# Binding the strand face and catalytic motif of an ImmA/IrrE metallo-endopeptidase

A tryptophan, set on a strand among isoleucines and beside a lysine, was the most distinctive residue of this site. The target was an ImmA/IrrE family metallo-endopeptidase from Ligilactobacillus, possibly a single domain of it, and the binder was a 68-residue minibinder. All structures and changes in binding described here were computed, not measured.

Target sequence: MYDQRIQDLVDNLGVKIKYSSEIEADGTYIASLNWIIINSNLREMDQYEVLLHELGHACQHRDCFELYNTTLNNHLKCEYEADTFMIEELVEKYMSVNNIDIEQINYVNFIVDNDLSTSYIPMLQKILQSKIKRKGMYA

Starting binder: SNYRPKSAQDLVNFGKFVIREASGSEVKDPQLAEELSENLKIVAEESLKDAAKGKAALDRIIEILAAQ

Computed backbone of the complex, before any changes:
């Protein structure tokens, strides 16, 4: 299901990944237990993308997540950050699997190939632009 | 994340899942074990009438398990 880099991250975080066919959400992260729960009724690609989203929470939001996440504004910020983490990981995998550089990514093909909602296009474009700028700074 | 159940039944199912997945963790304090059982009853029996009460009971279940 996931590559060595993701497995190493899971191991370093000490997060436990669990699957349930009985929850109605796509997935959730329970910070106090350090559990990620994924809905096993989802297609495998969707389960993987949910895993990356929840790993975003585990990496970035663990310590104060449940208290901080109680207001609508803080919840939306946490979800945006978890989605950013997911898209960044998908970009890295896409480049590796296809053996291409950041400039070669067509954002429409990326969305289609990963079966993502078009609502992710603005976030994806920002990530791609940022990565291209950083590469130009180091080239 | 705070799990946001989509229905009272979803809340019940989530609570049962959490308990089942924590079954390898033994709650040795008899008072906490009784409290765990009591809160599961609240999730199962009260969530339809009072979603906030059901959610609070679920949060207490998770808190007890996290302390183990």
């Amino acid at each position: 299901m996931y590559d060595q880099r993701i497995q190493d991250l899971v191991d370093n975080l000490g997060v436990k990944i669990k699957y349930s066919s009985e929850i109605e959400a796509d997935g959730t992260y329970i910070a106090s237990l350090n559990w990620i729960i994924i809905n096993s009724n989802l297609r495998e690609m969707d389960q993987y993308e949910v895993l990356l989203h929840e790993l975003g929470h585990a990496c970035q939001h663990r310590d104060c997540f449940e208290l901080y996440n109680t207001t609508l504004n803080n919840h939306l910020k946490c979800e945006y950050e978890a989605d950013t983490f997911m898209i960044e990981e998908l970009v890295e995998k896409y480049m590796s699997v296809n053996n291409i550089d950041i400039e070669q990514i067509n954002y429409v093909n990326f969305i289609v190939d990963n079966d993502l909602s078009t609502s992710y296009i603005p976030m994806l474009q920002k990530i791609l632009q940022s990565k291209i700028k950083r590469k130009g700074m180091y080239a | 994340s705070n799990y946001r159940p989509k229905s009272a039944q979803d809340l019940v199912n989530f609570g049962k899942f959490v308990i089942r997945e924590a079954s390898g963790s033994e709650v040795k304090d008899p008072q906490l074990a009784e409290e765990l059982s009591e809160n599961l009853k609240i999730v199962a029996e009260e969530s339809l009438k009072d979603a906030a009460k059901g959610k609070a009971a679920l949060d207490r279940i998770i808190e007890i398990l996290a302390a183990q």

At the start, the binder's first helix laid F14, F17, V18, E21 and A22 across the target's strands, where that tryptophan, W35, sat. I62 on the binder's third helix met target I30 and L33. The binder's N-terminal loop lay near the target's acidic E24 and reached toward H53, E54 and H57, the HExxH motif typical of zinc peptidases.

## The N-terminal loop and the rim of the interface

The first variant combined two binder mutations, R to E at position 4 and K to R at position 41, and in the predictions it appeared to boost binding. In the N-terminal loop, R4 had only grazed target N69 and H75, and E4 made no lasting contact. Position 41, in helix 2, stayed clear of the target. Binder Y3 gained a hydrogen bond to the backbone of target A25, while binder S1 lost its backbone bond to target Y29. Neither mutation could be credited alone, and both were carried forward.

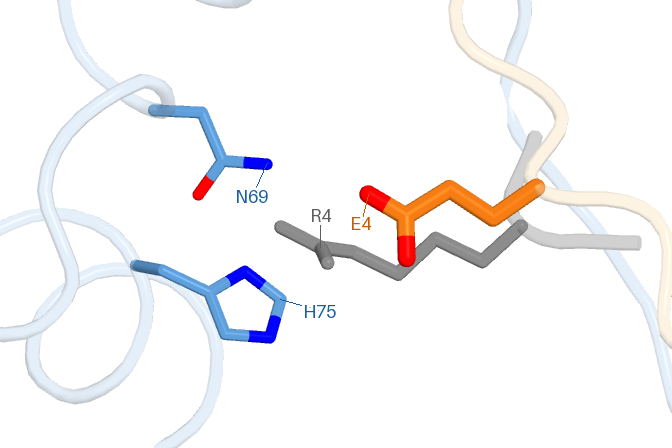
R to E at binder position 4 near target N69 and H75, with the old side chain in gray, the new one in orange and target residues in blue. These views use one predicted model apiece and draw its polar contacts as dashes; the text follows the consensus of the predictions, so the two can differ.

Relative to the running best, D to A at position 59 seemed to disfavor the modelled complex. Neither side chain at this helix 3 position held a contact with the target, so the interface offered no explanation. The aspartate stayed.

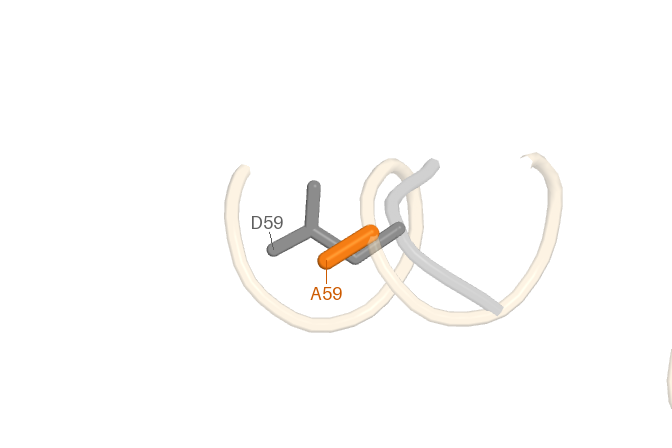
D to A at binder position 59, with no target residue near enough to draw.

## Around target W35 and behind the interface

With A to P at position 22, predicted affinity fell sharply. The alanine, late in helix 1, had brushed target W35, and the proline lost that touch. Binder Y3 also lost its bond to target A25. Proline lacks the backbone NH that a helix uses for hydrogen bonding, so it may have distorted this end of the helix.

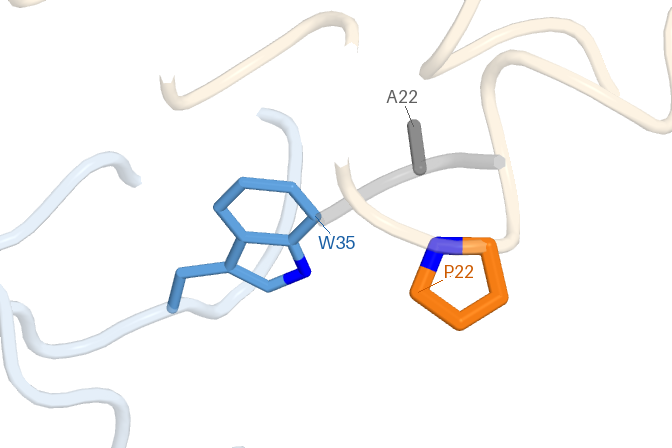
A to P at binder position 22, beside target W35.

The computed effect of L to P at position 48 was positive. Neither residue at this helix 2 position engaged the target, but binder Y3 gained a hydrogen bond to the backbone of target E24, and binder A66 came to rest against target L33. The benefit was presumably indirect, perhaps a small change in how the helices sat together. This variant became the running best.

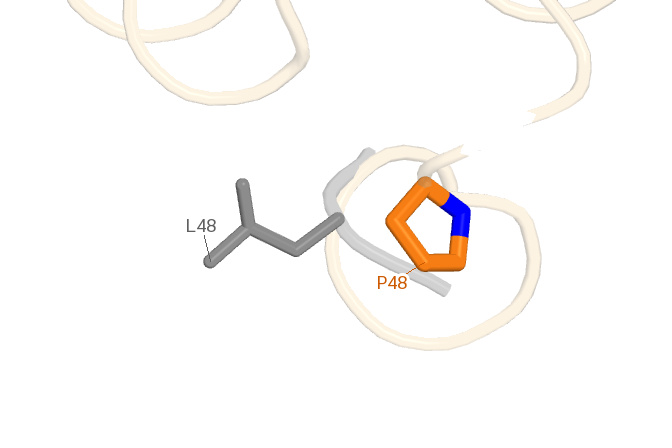
L to P at binder position 48, with no target residue in drawing range.

For S to D at position 25, the predicted binding outlook was neutral. This loop position, just after helix 1, made no persistent contact with either side chain, which probably left the new charge little to act on. The serine was retained.

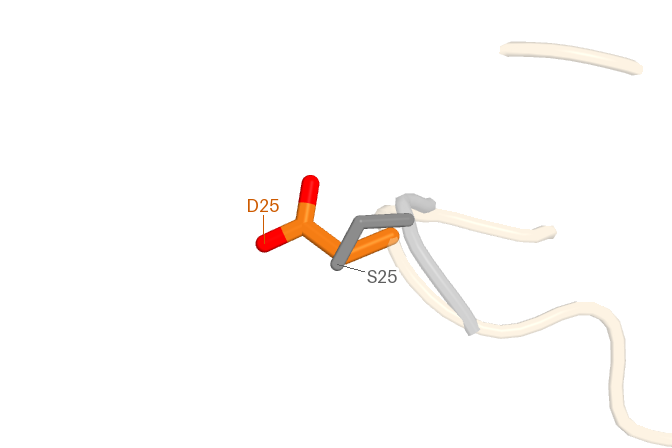
S to D at binder position 25, with no target residue nearby.

In the predictions, A to E at position 22 appeared to compromise binding severely. The glutamate still lay against target W35, but helix 3 lost the contacts of binder I62 with target I30 and binder A66 with target L33. A longer, charged side chain beside this nonpolar patch may have pushed the surfaces apart.

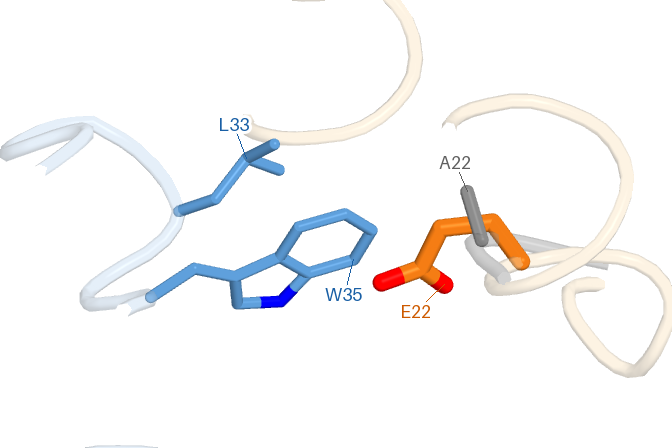
A to E at binder position 22, with target L33 and W35.

## The charged edges at target E24 and K18

Compared with the running best, K to M at position 6 seemed to disfavor the predicted complex. The lysine, in the N-terminal loop, had rested on target E24 and A25, and methionine held neither. Binder Y3 gave up its backbone partners there and moved toward target T71, L72 and H75. A positive charge probably suited the acidic loop, although K6 had formed no salt bridge.

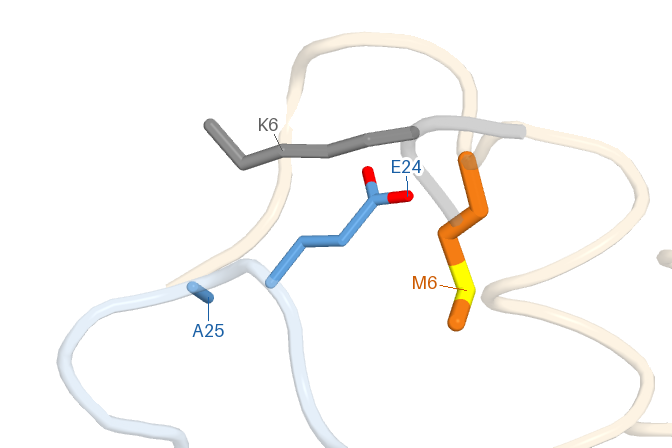
K to M at binder position 6, with target E24 and A25.

The variant with E to R at position 21 had much lower predicted affinity. Both side chains lay against target K18 and W35 from helix 1, but only glutamate formed a salt bridge with K18. Arginine put a positive charge beside that lysine, so the loss most likely came from exchanging attraction for repulsion.

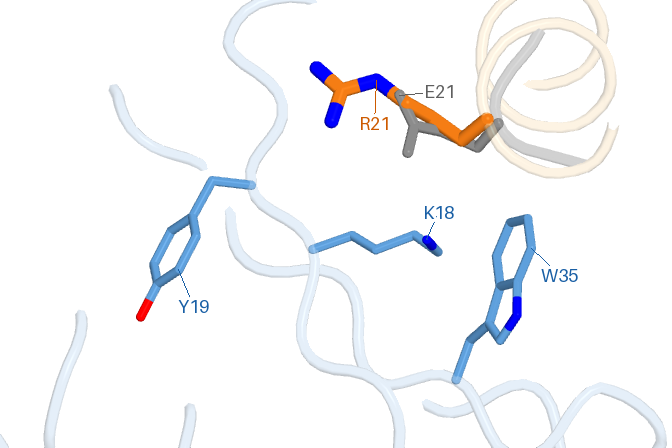
E to R at binder position 21, with target K18, Y19 and W35.

## The nonpolar face of the strands

The computed effect of Y to S at position 3, together with I to R at position 62, was strongly negative. Binder Y3 had hydrogen-bonded to the backbone of target E24 and A25 and leaned on A25 and T28, while binder I62 had covered target I30 and L33. Neither replacement kept a contact. The binder shifted, and its D10 let go of target E24. Both mutations removed nonpolar surface, but their shares of the loss could not be separated.

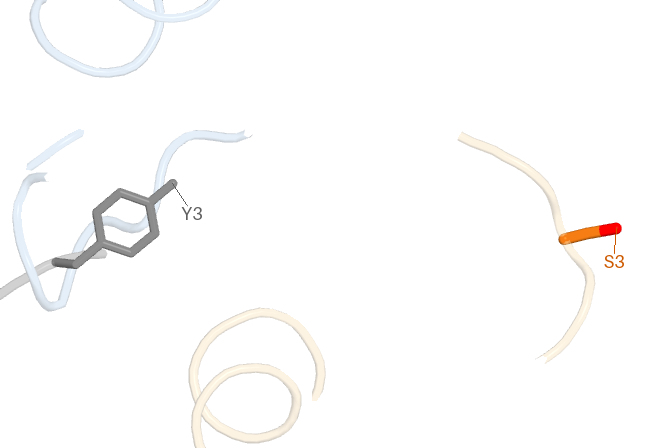
Y to S at binder position 3, with the old binder laid onto the new pose and no target residue in range.

For N to R at position 13 paired with I to N at position 62, the predicted outlook was also very poor. In helix 1, N13 had simply touched target E22, whereas R13 bonded to its backbone and formed a salt bridge with target E24. Binder N62, however, lost the hold on target I30 and L33, and Y3 lost its bonds to the acidic loop. Isoleucine 62 had been replaced in both double variants, which suggested that it mattered, though neither isolated it.

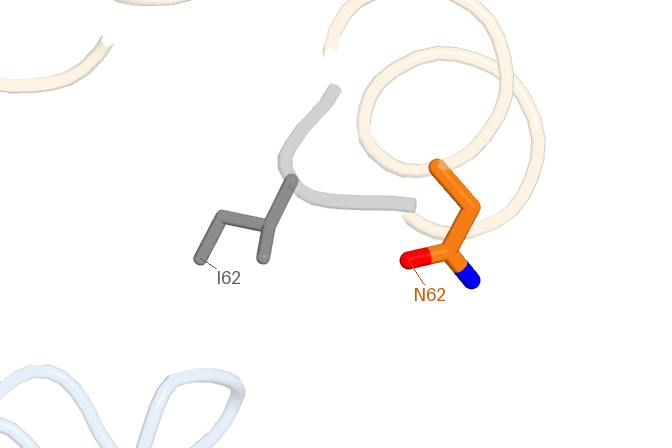
I to N at binder position 62, with the old binder laid onto the new pose and no target residue close enough to draw.

In the predictions, F to A at position 17 appeared to compromise binding drastically. From the middle of helix 1, the phenylalanine had spanned target K18, Y19, S20 and I37. With alanine, the binder could no longer be placed reliably on the target. A methyl group covers far less surface than an aromatic ring, so F17 probably served as an anchor.

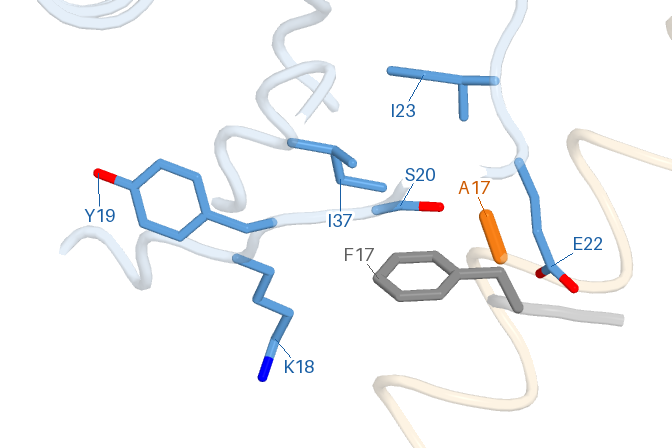
F to A at binder position 17, with target K18, Y19, S20, E22, I23 and I37.

Relative to the running best, A to F at position 22 seemed to disfavor the modelled complex. The ring kept the contact with target W35, but binder A66 parted from target L33. Phenylalanine cost less than proline or glutamate had, yet all were inferior to alanine. The position apparently suited a small, nonpolar, helix-forming residue.

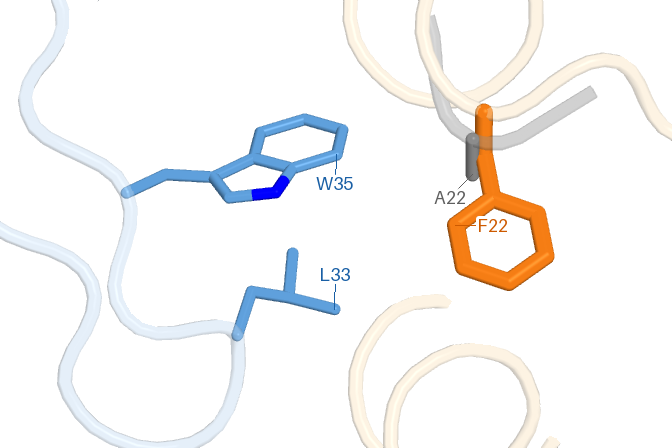
A to F at binder position 22, with target L33 and W35.

## Helix 3, the N-terminus and outlying positions

D to A at position 59 was tried again, now on a binder carrying P48, and predicted affinity increased. The aspartate had made no contact, while the alanine lightly touched target L67 and Y68. The N-terminal loop also rearranged. Binder Y3 left target E24 and A25, and the backbone of binder S1 formed hydrogen bonds with target Y29, E54 and H57.

Losing a charge may have let helix 3 approach the nonpolar L67, but the same mutation had been unfavorable before P48 was present. Its value therefore seemed to depend on the rest of the binder. This variant became the running best.

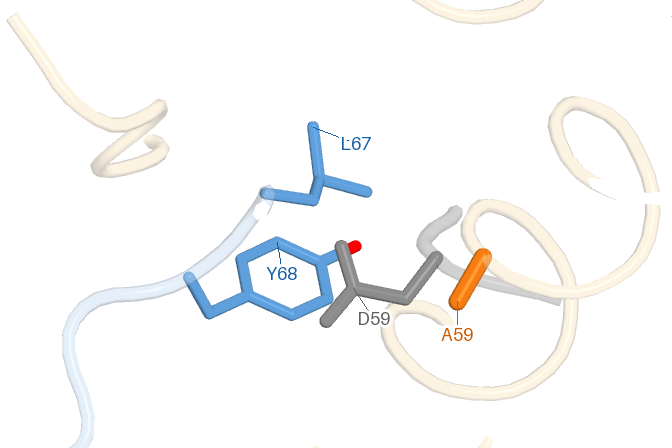
D to A at binder position 59, with target L67 and Y68.

The computed effect of S to G at position 23 was negative. Neither residue, at the end of helix 1, engaged the target. Even so, binder S1 lost its bonds to target Y29, E54 and E79, and binder Y3 returned toward target E24 and A25. Glycine may have loosened the helix end, though the link to the distant N-terminus was unclear.

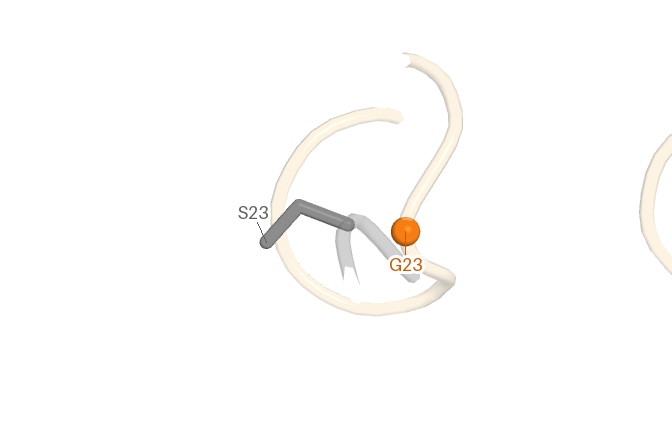
S to G at binder position 23, with no target residue in range.

For E to K at position 34, the predicted outlook was negative. This helix 2 position stayed off the target, yet binder N2 lost its bond to the backbone of target E66 and its contacts with Y68 and N69. No direct contact explained why the charge reversal disturbed that loop.

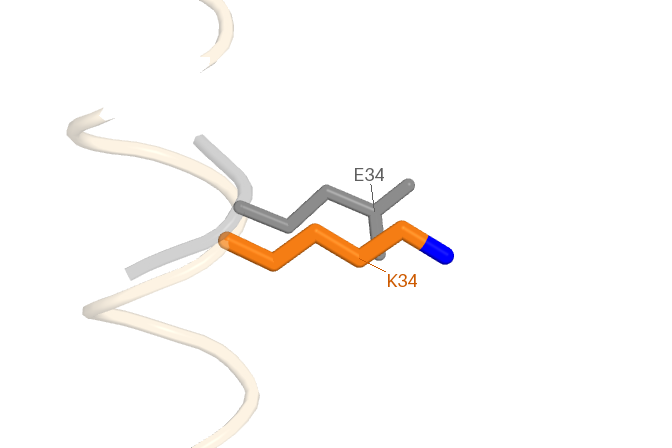
E to K at binder position 34, with no target residue nearby.

In the predictions, E to K at position 26 appeared to compromise binding heavily. The position lay in the loop after helix 1 and had no stable target contact with either residue. Binder N2 nevertheless lost hydrogen bonds to target E66 and H75, and binder Y3 lost its backbone pairing with target L67. Altered electrostatics or a change within the binder could have been responsible, but the contacts did not reveal the cause.

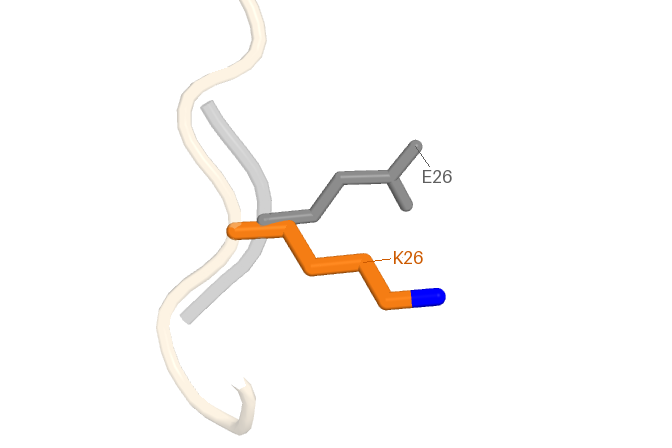
E to K at binder position 26, with no target residue close enough to draw.

## The W35 contact and the N-terminal loop

Relative to the running best, V to I at position 18 seemed to leave the modelled binding about the same. Both branched, nonpolar side chains rested on target W35 from helix 1, although binder A22 lost its own contact with that ring. There was apparently room for an extra carbon but no net gain from it, and valine stayed.

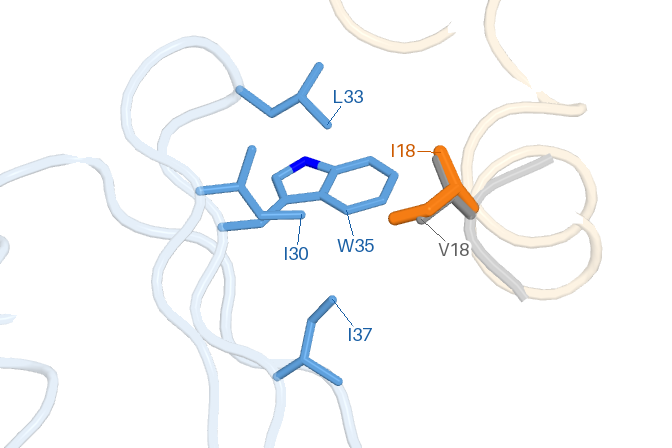
V to I at binder position 18, with target I30, L33, W35 and I37.

With Y to N at position 3 and S to V at position 7, predicted affinity dropped steeply. Binder Y3 had paired its backbone with target L67 and leaned on Y68, while binder S7 had just grazed target E24. Neither new residue held a contact. The binder shifted, and its S1 lost the bonds to target Y29, E54 and H57. Loss of the tyrosine was a plausible cause, but the accompanying valine prevented a firm assignment.

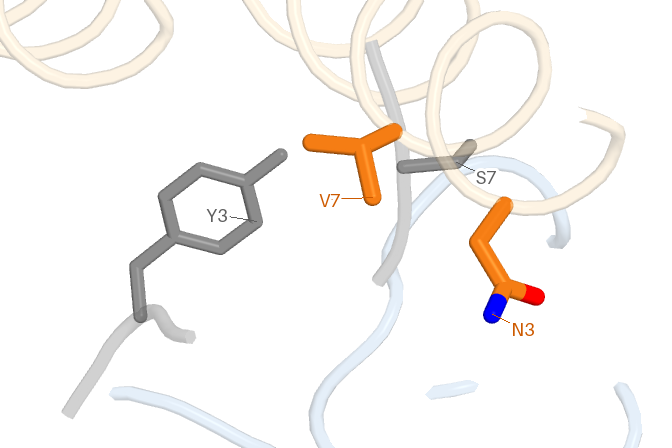
Y to N at binder position 3 and S to V at position 7, with the old binder laid onto the new pose and no target residue in range.

## What the target wanted from a binder

The best design overall carried R to E at position 4, K to R at position 41, L to P at position 48 and D to A at position 59. It was predicted to bind far better than the starting design, with a confidently modelled interface.

Final binder: SNYEPKSAQDLVNFGKFVIREASGSEVKDPQLAEELSENLRIVAEESPKDAAKGKAALARIIEILAAQ

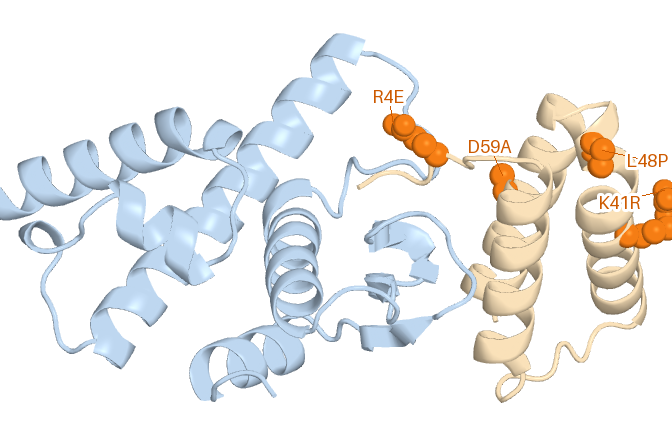
The final complex, with the target in pale blue, the binder in pale orange and side chains that differ from the start as orange spheres.

The predictions favored a nonpolar center on the target's strands. Binder position 17 needed a large side chain such as phenylalanine. F14, which was never varied, covered target T28, I30 and I37, and I62 met target I30, L33 and L67. Beside target W35, position 18 accepted valine or isoleucine, while position 22 did best with alanine.

At the edges, the predictions favored complementary charge, with glutamate at binder position 21 facing target K18 and lysine at position 6 near target E24. The best design also seated its N-terminus by the catalytic motif. Binder S1 bonded to target Y29, E54, H57 and E79, while N2 and Y3 held the target loop from F65 to N69. Alanine at position 59 helped only in the binder that already carried P48.

The predictions argued against shrinking F17, placing a positive charge at position 21, or putting proline, glutamate or a bulky ring at position 22. Polar replacements for Y3 and I62 also looked risky, although they were tried only in pairs of mutations. Positions off the interface were not automatically free to change, since glycine at 23 and lysine at 26 or 34 each weakened predicted binding without touching the target.